Mutating an antibody Fv against a Planctomycetota acylphosphatase

The Fv covers a surface of the acylphosphatase made of two helices, nearby loops and part of a strand, where charged side chains lie among small and nonpolar ones. All structures and binding effects described here are computed, and none has been measured.

Target sequence: MGESVFHPFATRQAQPYAGSDMERRQVTFQGSVQGVGFRATARTIARGHPVTGWVRNQPDRSVLLEVQGEKSAVDAYLADLRTEMGRLVRAEHAIPSRIDPDEAGFEIRY

Starting Fv: VH: QVQLQQSGPELVRPGASVKMSCKASGYTFTSYYMHWVKQRPGQALEWIGMINPYNGEETLNQKFRGKATLNVDKSSNTAYMQLSSLTSEDSAVYYCARLFFLSDYWGQGTTLTVSS VL: DIQMTQSPASLSASVGETVTITCRASENDDIVVTWYQQKQGKSPQLLVYNTDNLAEGVPSRFSGSGSGTQFSLKINSLQPEDFGGYFCQHDDGLTTTFGGGTKLEVK

This is the structural model for those sequences.
């Protein structure tokens, strides 16, 4: 169940805003997206962008992806993924997600 | 149109340092890693490292630690590489590249000649 | 670090021949390979990404294949413009490693 109410990552902090430049998105892709190399392509594209995250097949035959980084990097990553795989996607739904400050790389999950 | 324009050829003496540039245009500079690659005449490509242009964080090939330093200037969309303690082994063509496995963009290369 | 061993280092062939260039990874760790062509005096050009996907505009006579630690670039029916350098590459998300290269020359 995706978030239906927006909860900003950060409210007020006592520290500098260094972490406020980061964002994380959880994206659900629906369509003919499993068994077609979607996850492998998502990982490959992530190697060119300064982003971290993961991608997983879901039991309902959708693909769930989480990606974090600076906003323009996340936007560029998702735009490139749409360019390569968008023909197979009937719907894409994105919601904000919580930053994982210790995350490294981009992986396929099962 | 994506373009990576590198600085002109350099002729330097052994022991000196050199700084070369790579000006990016046609895309959002901070959204992609910038890579640097060395190629001596007739030899293979050697990956030097990459930099996240948003926060300036570099990742270097261990071979080039202490030799190469990567920087960016976000306001001018320009990446820089400095090479220090130059020897004749550093004479090569150096490329900047935006490596994105579906589509790559390479600069034209900067020729460095280290000559006594 | 994963080493990429490319062979042969030099290859002579005639127009119309089929050639195969190989690249071997030192470890089997979910390796995928990128192939580049480099004409003399030019920057590299992408041929194949993700082991077997042809880049946009690359002629269908090029194909990539492989799995595990063994990867190949095959060029069917060589054309005059195919002579030059070829490199494999692996990127593990942190570092990038190139193969030693293959010089494809006209016989």

HC and LC mark the binder's heavy and light chains, each numbered sequentially, and residues without either label belong to the target. Each variant is compared with the parent sequence, the best design up to that point.

HC p.Tyr54Leu + HC p.Phe101Trp is predicted to bind far more weakly. In the parent, HC Tyr54 in CDR-H2 hydrogen-bonds to Asp21 and rests against Glu70, while HC Phe101 in CDR-H3 lies on Thr44 and Arg47. The variant has no reliable pose. Leucine cannot make the hydrogen bond and tryptophan may be too bulky, but their effects cannot be separated.

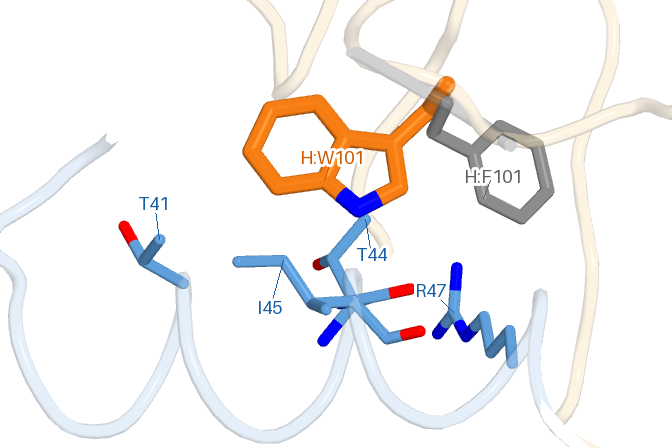
HC p.Phe101Trp beside Thr41, Thr44, Ile45 and Arg47, with the old side chain gray, the new one orange and the target's residues blue. Throughout, dashed lines are the polar contacts of just the one model drawn; a bond that most other predictions lack is treated as absent in the text.

HC p.Asn52Gly ranks far lower. HC Asn52 in CDR-H2 sits against Pro50, and with glycine the model cannot place the Fv with confidence. Removing the side chain may both cost that contact and loosen the loop.

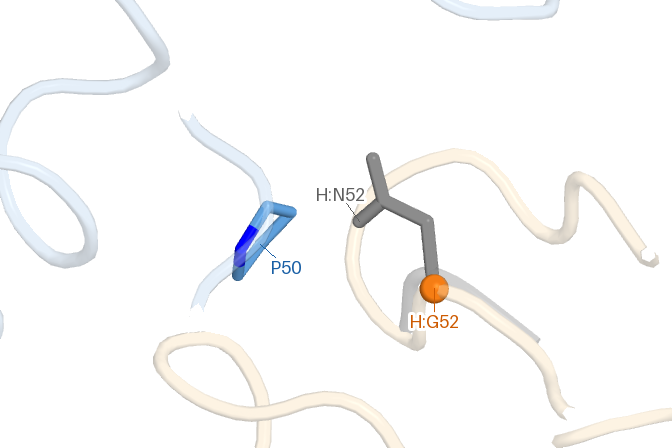
HC p.Asn52Gly next to Pro50.

LC p.Asn50Ser leaves predicted binding about the same. Both residues hydrogen-bond from CDR-L2 to Thr44, so either small polar side chain seems adequate. The parent keeps asparagine.

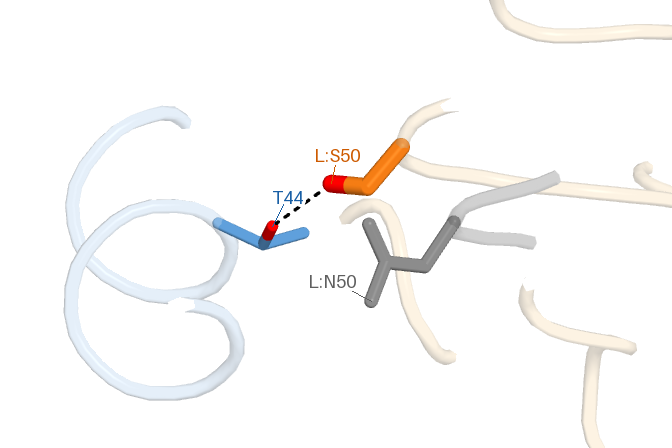
LC p.Asn50Ser next to Thr44.

HC p.Tyr32Val + HC p.Tyr54Phe is much less likely to bind, by the model. HC Tyr32 in CDR-H1 normally covers His49 and Ala76 and hydrogen-bonds to Asp80. The pair removes that ring along with the HC Tyr54 hydroxyl that can reach Asp21, and no dependable pose remains. Either loss could be responsible.

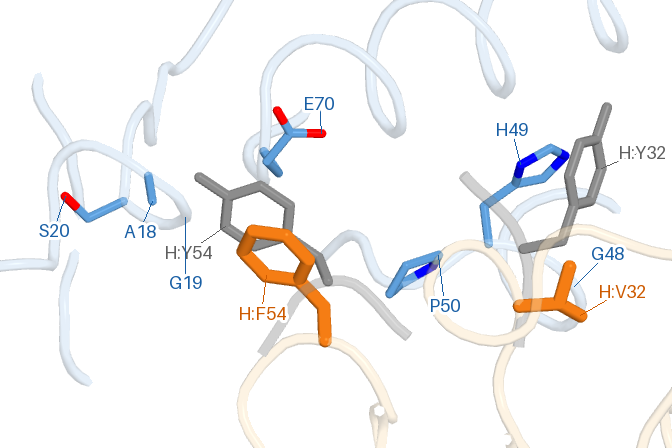
HC p.Tyr32Val + HC p.Tyr54Phe, with Gly48, His49, Pro50 and Glu70 among the surrounding target residues.

HC p.Phe100Leu is predicted to boost binding. The CDR-H3 phenylalanine lies against Asp80, whereas leucine touches Gly48 and makes a backbone hydrogen bond to Arg47. The pose shifts: HC Leu99 meets Arg47, HC Asp104 forms a salt bridge with it, and HC Phe101 reaches Thr41. Hydrogen bonds from HC Ser31 to His49 and LC Tyr49 to Glu84 are lost. The smaller side chain probably fits more easily against the helix. This variant becomes the parent sequence.

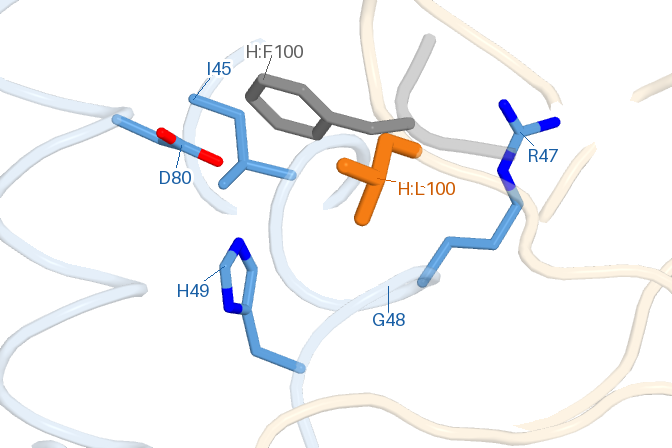
HC p.Phe100Leu among Ile45, Arg47, Gly48 and Asp80.

HC p.Leu100Trp + LC p.Tyr49Lys underperforms in silico. Tryptophan contacts Ile45, Gly48 and Asp80, but the Fv moves, losing the HC Leu100 backbone bond and the HC Asp104 salt bridge to Arg47. At LC framework position 49, lysine only grazes Glu84, as tyrosine does. Excess bulk at HC 100 would fit the previous result, though the lysine may contribute.

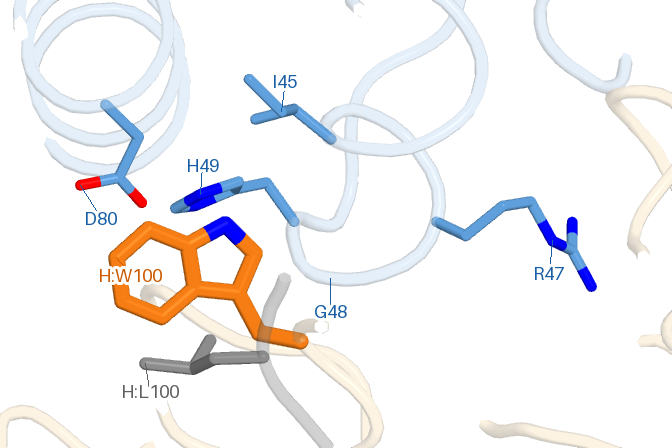
HC p.Leu100Trp among Ile45, Arg47, Gly48 and Asp80.

HC p.Tyr33Val is predicted to diminish binding sharply. Valine in CDR-H1 keeps the tyrosine's backbone hydrogen bond with Gly48 and still touches Gly48, His49 and Pro50. Elsewhere, HC Tyr54 stops resting on Asp21, LC Leu94 leaves Gly105, and LC Asp30 gains a salt bridge with Arg39. These contacts do not explain so large a drop, though a ring may cover the loop more fully.

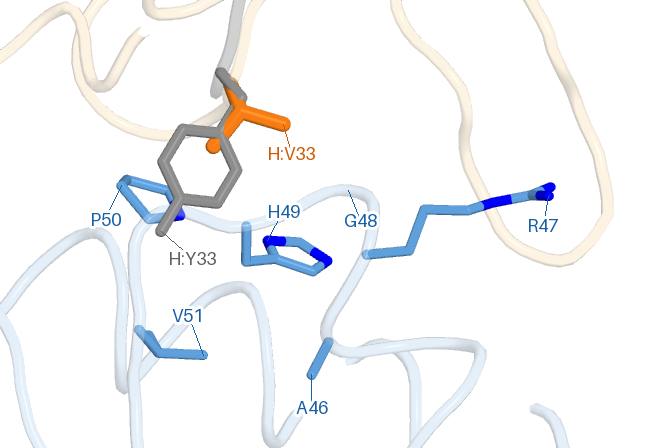
HC p.Tyr33Val beside Gly48, His49 and Pro50.

HC p.Asp104Phe + LC p.Gly93Phe ranks lower. HC Phe104 gives up the salt bridge to Arg47 and finds no lasting partner. In CDR-L3, LC Phe93 trades the glycine's backbone bond with Phe106 for one to Arg47 and touches Gly105. As the pose shifts, HC His35, HC Leu99 and HC Leu100 also let go of Arg47. Lost charge pairing and added bulk are both plausible causes.

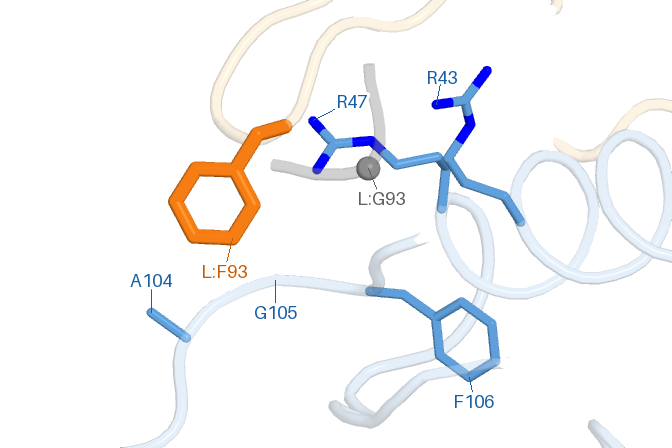
LC p.Gly93Phe near Arg43, Arg47, Gly105 and Phe106.

HC p.Tyr54Ser makes little difference to predicted binding. Serine loses the hydrogen bond to Asp21 and only brushes Glu70, so the tyrosine's contacts appear dispensable in this parent. That casts some suspicion on HC Trp101 and HC Val32 in the earlier pairs, without isolating either. Tyrosine stays.

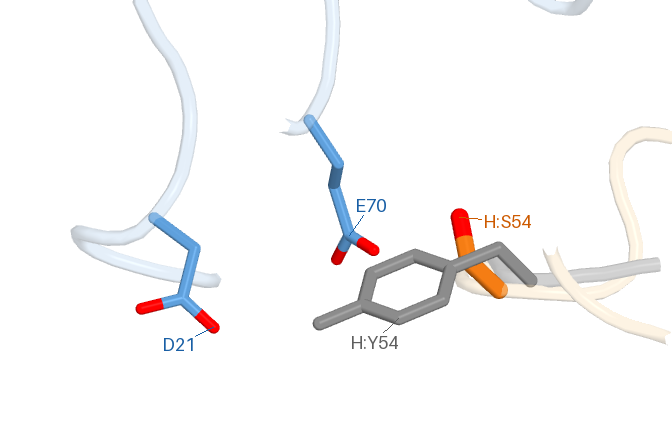
HC p.Tyr54Ser near Asp21 and Glu70.

With HC p.Tyr32Gln + HC p.His35Tyr, the Fv is predicted to bind much more weakly. In this parent, HC Tyr32 rests on His49, and HC His35, also in CDR-H1, hydrogen-bonds to the Arg47 backbone. The variant yields no trustworthy pose. Glutamine lacks the flat ring and tyrosine may crowd HC position 35, and either could disturb the fit.

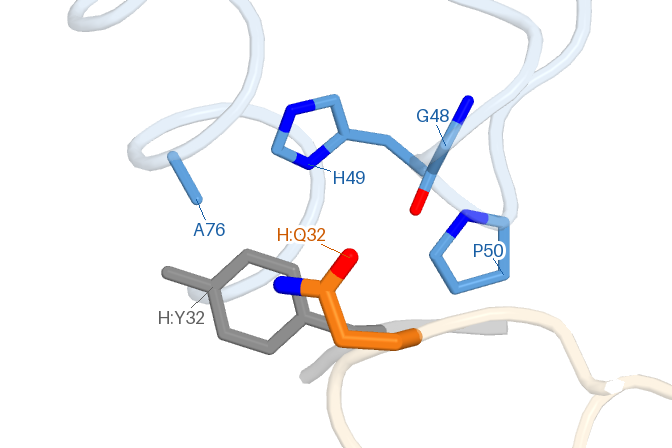
HC p.Tyr32Gln near Gly48, His49, Pro50 and Ala76.

HC p.Glu57Ile outperforms the parent in silico. The CDR-H2 glutamate forms a salt bridge with Arg12, while isoleucine makes no persistent contact, so any benefit seems indirect. In the shifted pose, HC Ser31 hydrogen-bonds to His49 and the Ser72 backbone, and HC Tyr32 reaches Ala76. HC His35, HC Leu99 and HC Leu100 release Arg47, so those contacts appear optional. The variant is carried forward as the parent.

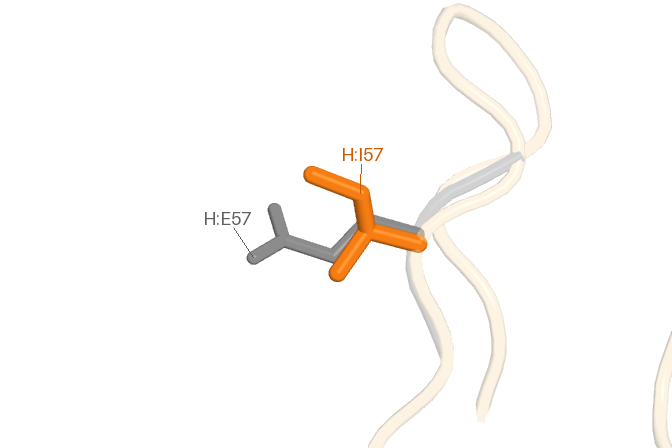
HC p.Glu57Ile, with the old binder laid onto the new pose and no target residue close enough to draw.

HC p.Tyr32His + LC p.Tyr49Lys is less likely to bind, by the model. HC Tyr32 now spans His49, Ala76 and Asp80 and hydrogen-bonds to the aspartate, but histidine reaches only His49. The pose moves, and HC Ser31 loses its hydrogen bonds to Ser72. LC Lys49 does form a salt bridge with Glu84, yet the pair still falls short, perhaps because of the shorter ring.

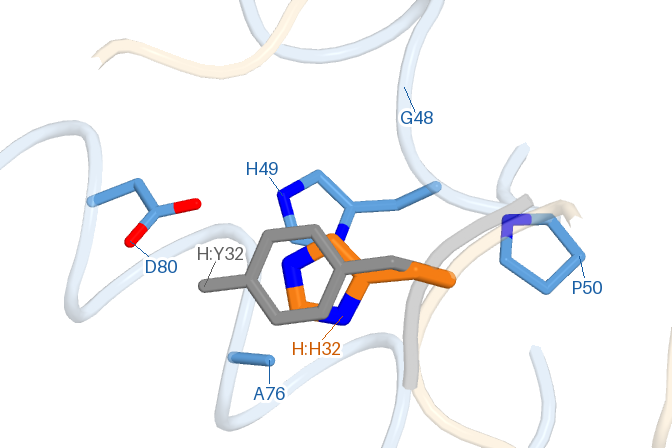
HC p.Tyr32His near His49, Ala76 and Asp80.

HC p.Tyr32Thr is predicted to diminish binding. Threonine makes only glancing contact with Gly48, His49 and Pro50, and none with Ala76 or Asp80. The Fv shifts, regaining the HC His35, HC Leu99 and HC Leu100 contacts with Arg47 while HC Ser31 loses its bonds to His49 and Ser72. This single mutation shows that the tyrosine matters, probably for its reach from loop to helix.

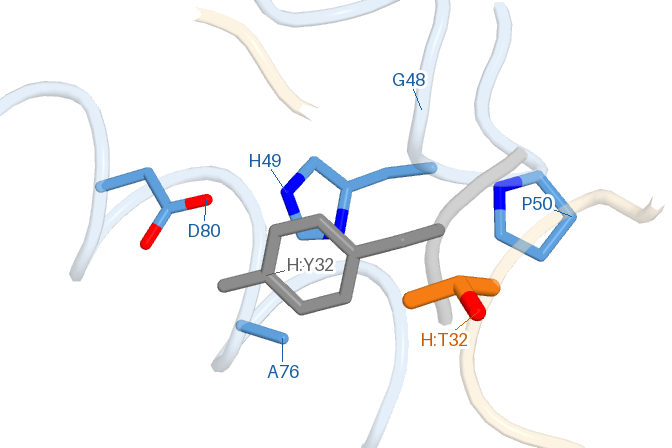
HC p.Tyr32Thr near Gly48, His49, Pro50, Ala76 and Asp80.

HC p.Tyr32His + LC p.Asp91Ile ranks below the parent. Histidine again keeps only His49, and the pose shifts, with HC Thr30 bonding to Ser72 in place of HC Ser31. In CDR-L3, LC Ile91 preserves the aspartate's backbone bond and packing with Arg47, though without its charge. The histidine is the likelier cause, but it is not tested alone.

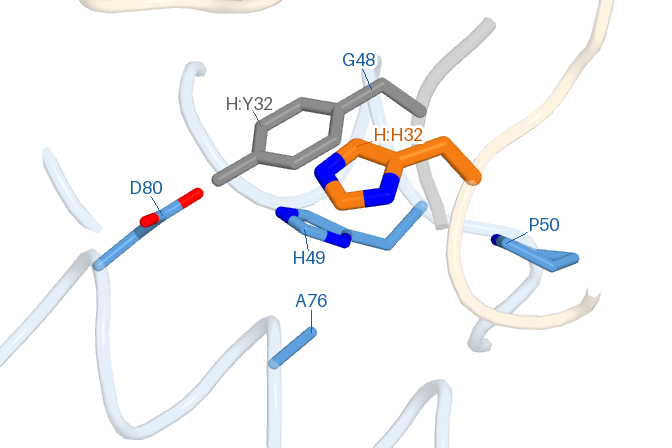
HC p.Tyr32His, from the pair with LC p.Asp91Ile, near His49, Ala76 and Asp80.

HC p.Ser31Ala + HC p.Ile57Glu is predicted to bind more tightly and becomes the parent. In CDR-H1, alanine keeps the backbone bond to His49 but drops the serine's hydrogen bonds to Ser72. The restored glutamate, like the isoleucine, has no stable contact. The contacts do not explain the gain. However, this sequence differs from the lower-ranked HC p.Phe100Leu parent only at HC 31, which suggests that alanine itself helps.

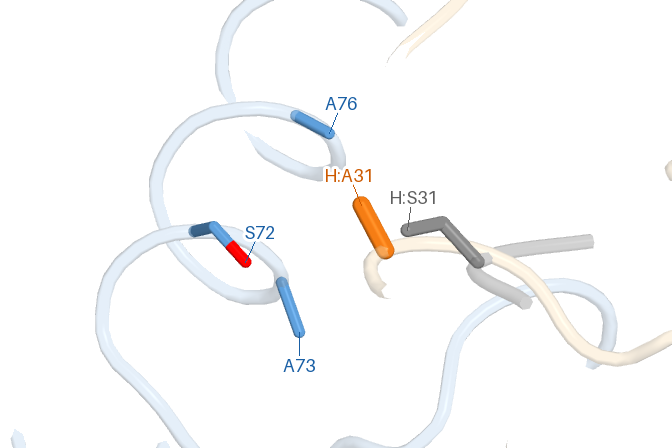
HC p.Ser31Ala beside Ser72, Ala73 and Ala76.

The best design overall carries HC p.Ser31Ala + HC p.Phe100Leu. It ranks far higher than the starting Fv, and its interface is predicted with confidence.

Final Fv: VH: QVQLQQSGPELVRPGASVKMSCKASGYTFTAYYMHWVKQRPGQALEWIGMINPYNGEETLNQKFRGKATLNVDKSSNTAYMQLSSLTSEDSAVYYCARLLFLSDYWGQGTTLTVSS VL: DIQMTQSPASLSASVGETVTITCRASENDDIVVTWYQQKQGKSPQLLVYNTDNLAEGVPSRFSGSGSGTQFSLKINSLQPEDFGGYFCQHDDGLTTTFGGGTKLEVK

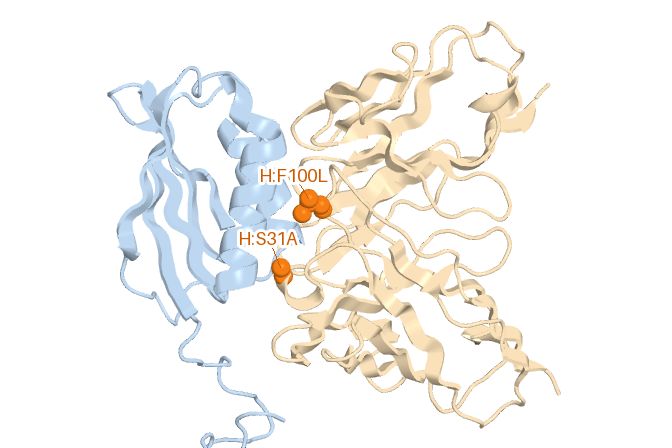
The final complex, with the target pale blue, the binder pale orange and the side chains that differ from the start as orange spheres.

Against this target, the predictions favor a firm hold on the stretch from Gly48 to Pro50. That means tyrosine at HC 33 over the stretch, tyrosine at HC 32 bridging His49 to Ala76 and Asp80, and asparagine at HC 52 against Pro50. At HC 31, alanine supplies the backbone bond to His49 with no need for a hydroxyl.

On the helices, the model prefers leucine to an aromatic ring at HC 100, where it finally lies against Ile45, Gly48 and Asp80. Beside it, HC Phe101 covers Arg47 and HC Leu102 touches Thr44, Ile45 and Glu84. LC Asp30 and LC Asp91 pair with Arg43 and Arg47, although neither is tested alone. A small polar residue suits LC 50 opposite Thr44, and HC 54 tolerates serine.

The predictions argue against shrinking HC 32, 33 or 52 and, less firmly, against tryptophan at HC 100 or 101. They also give no reason to pursue Glu84 with a lysine at LC 49, or to preserve a salt bridge to Arg12.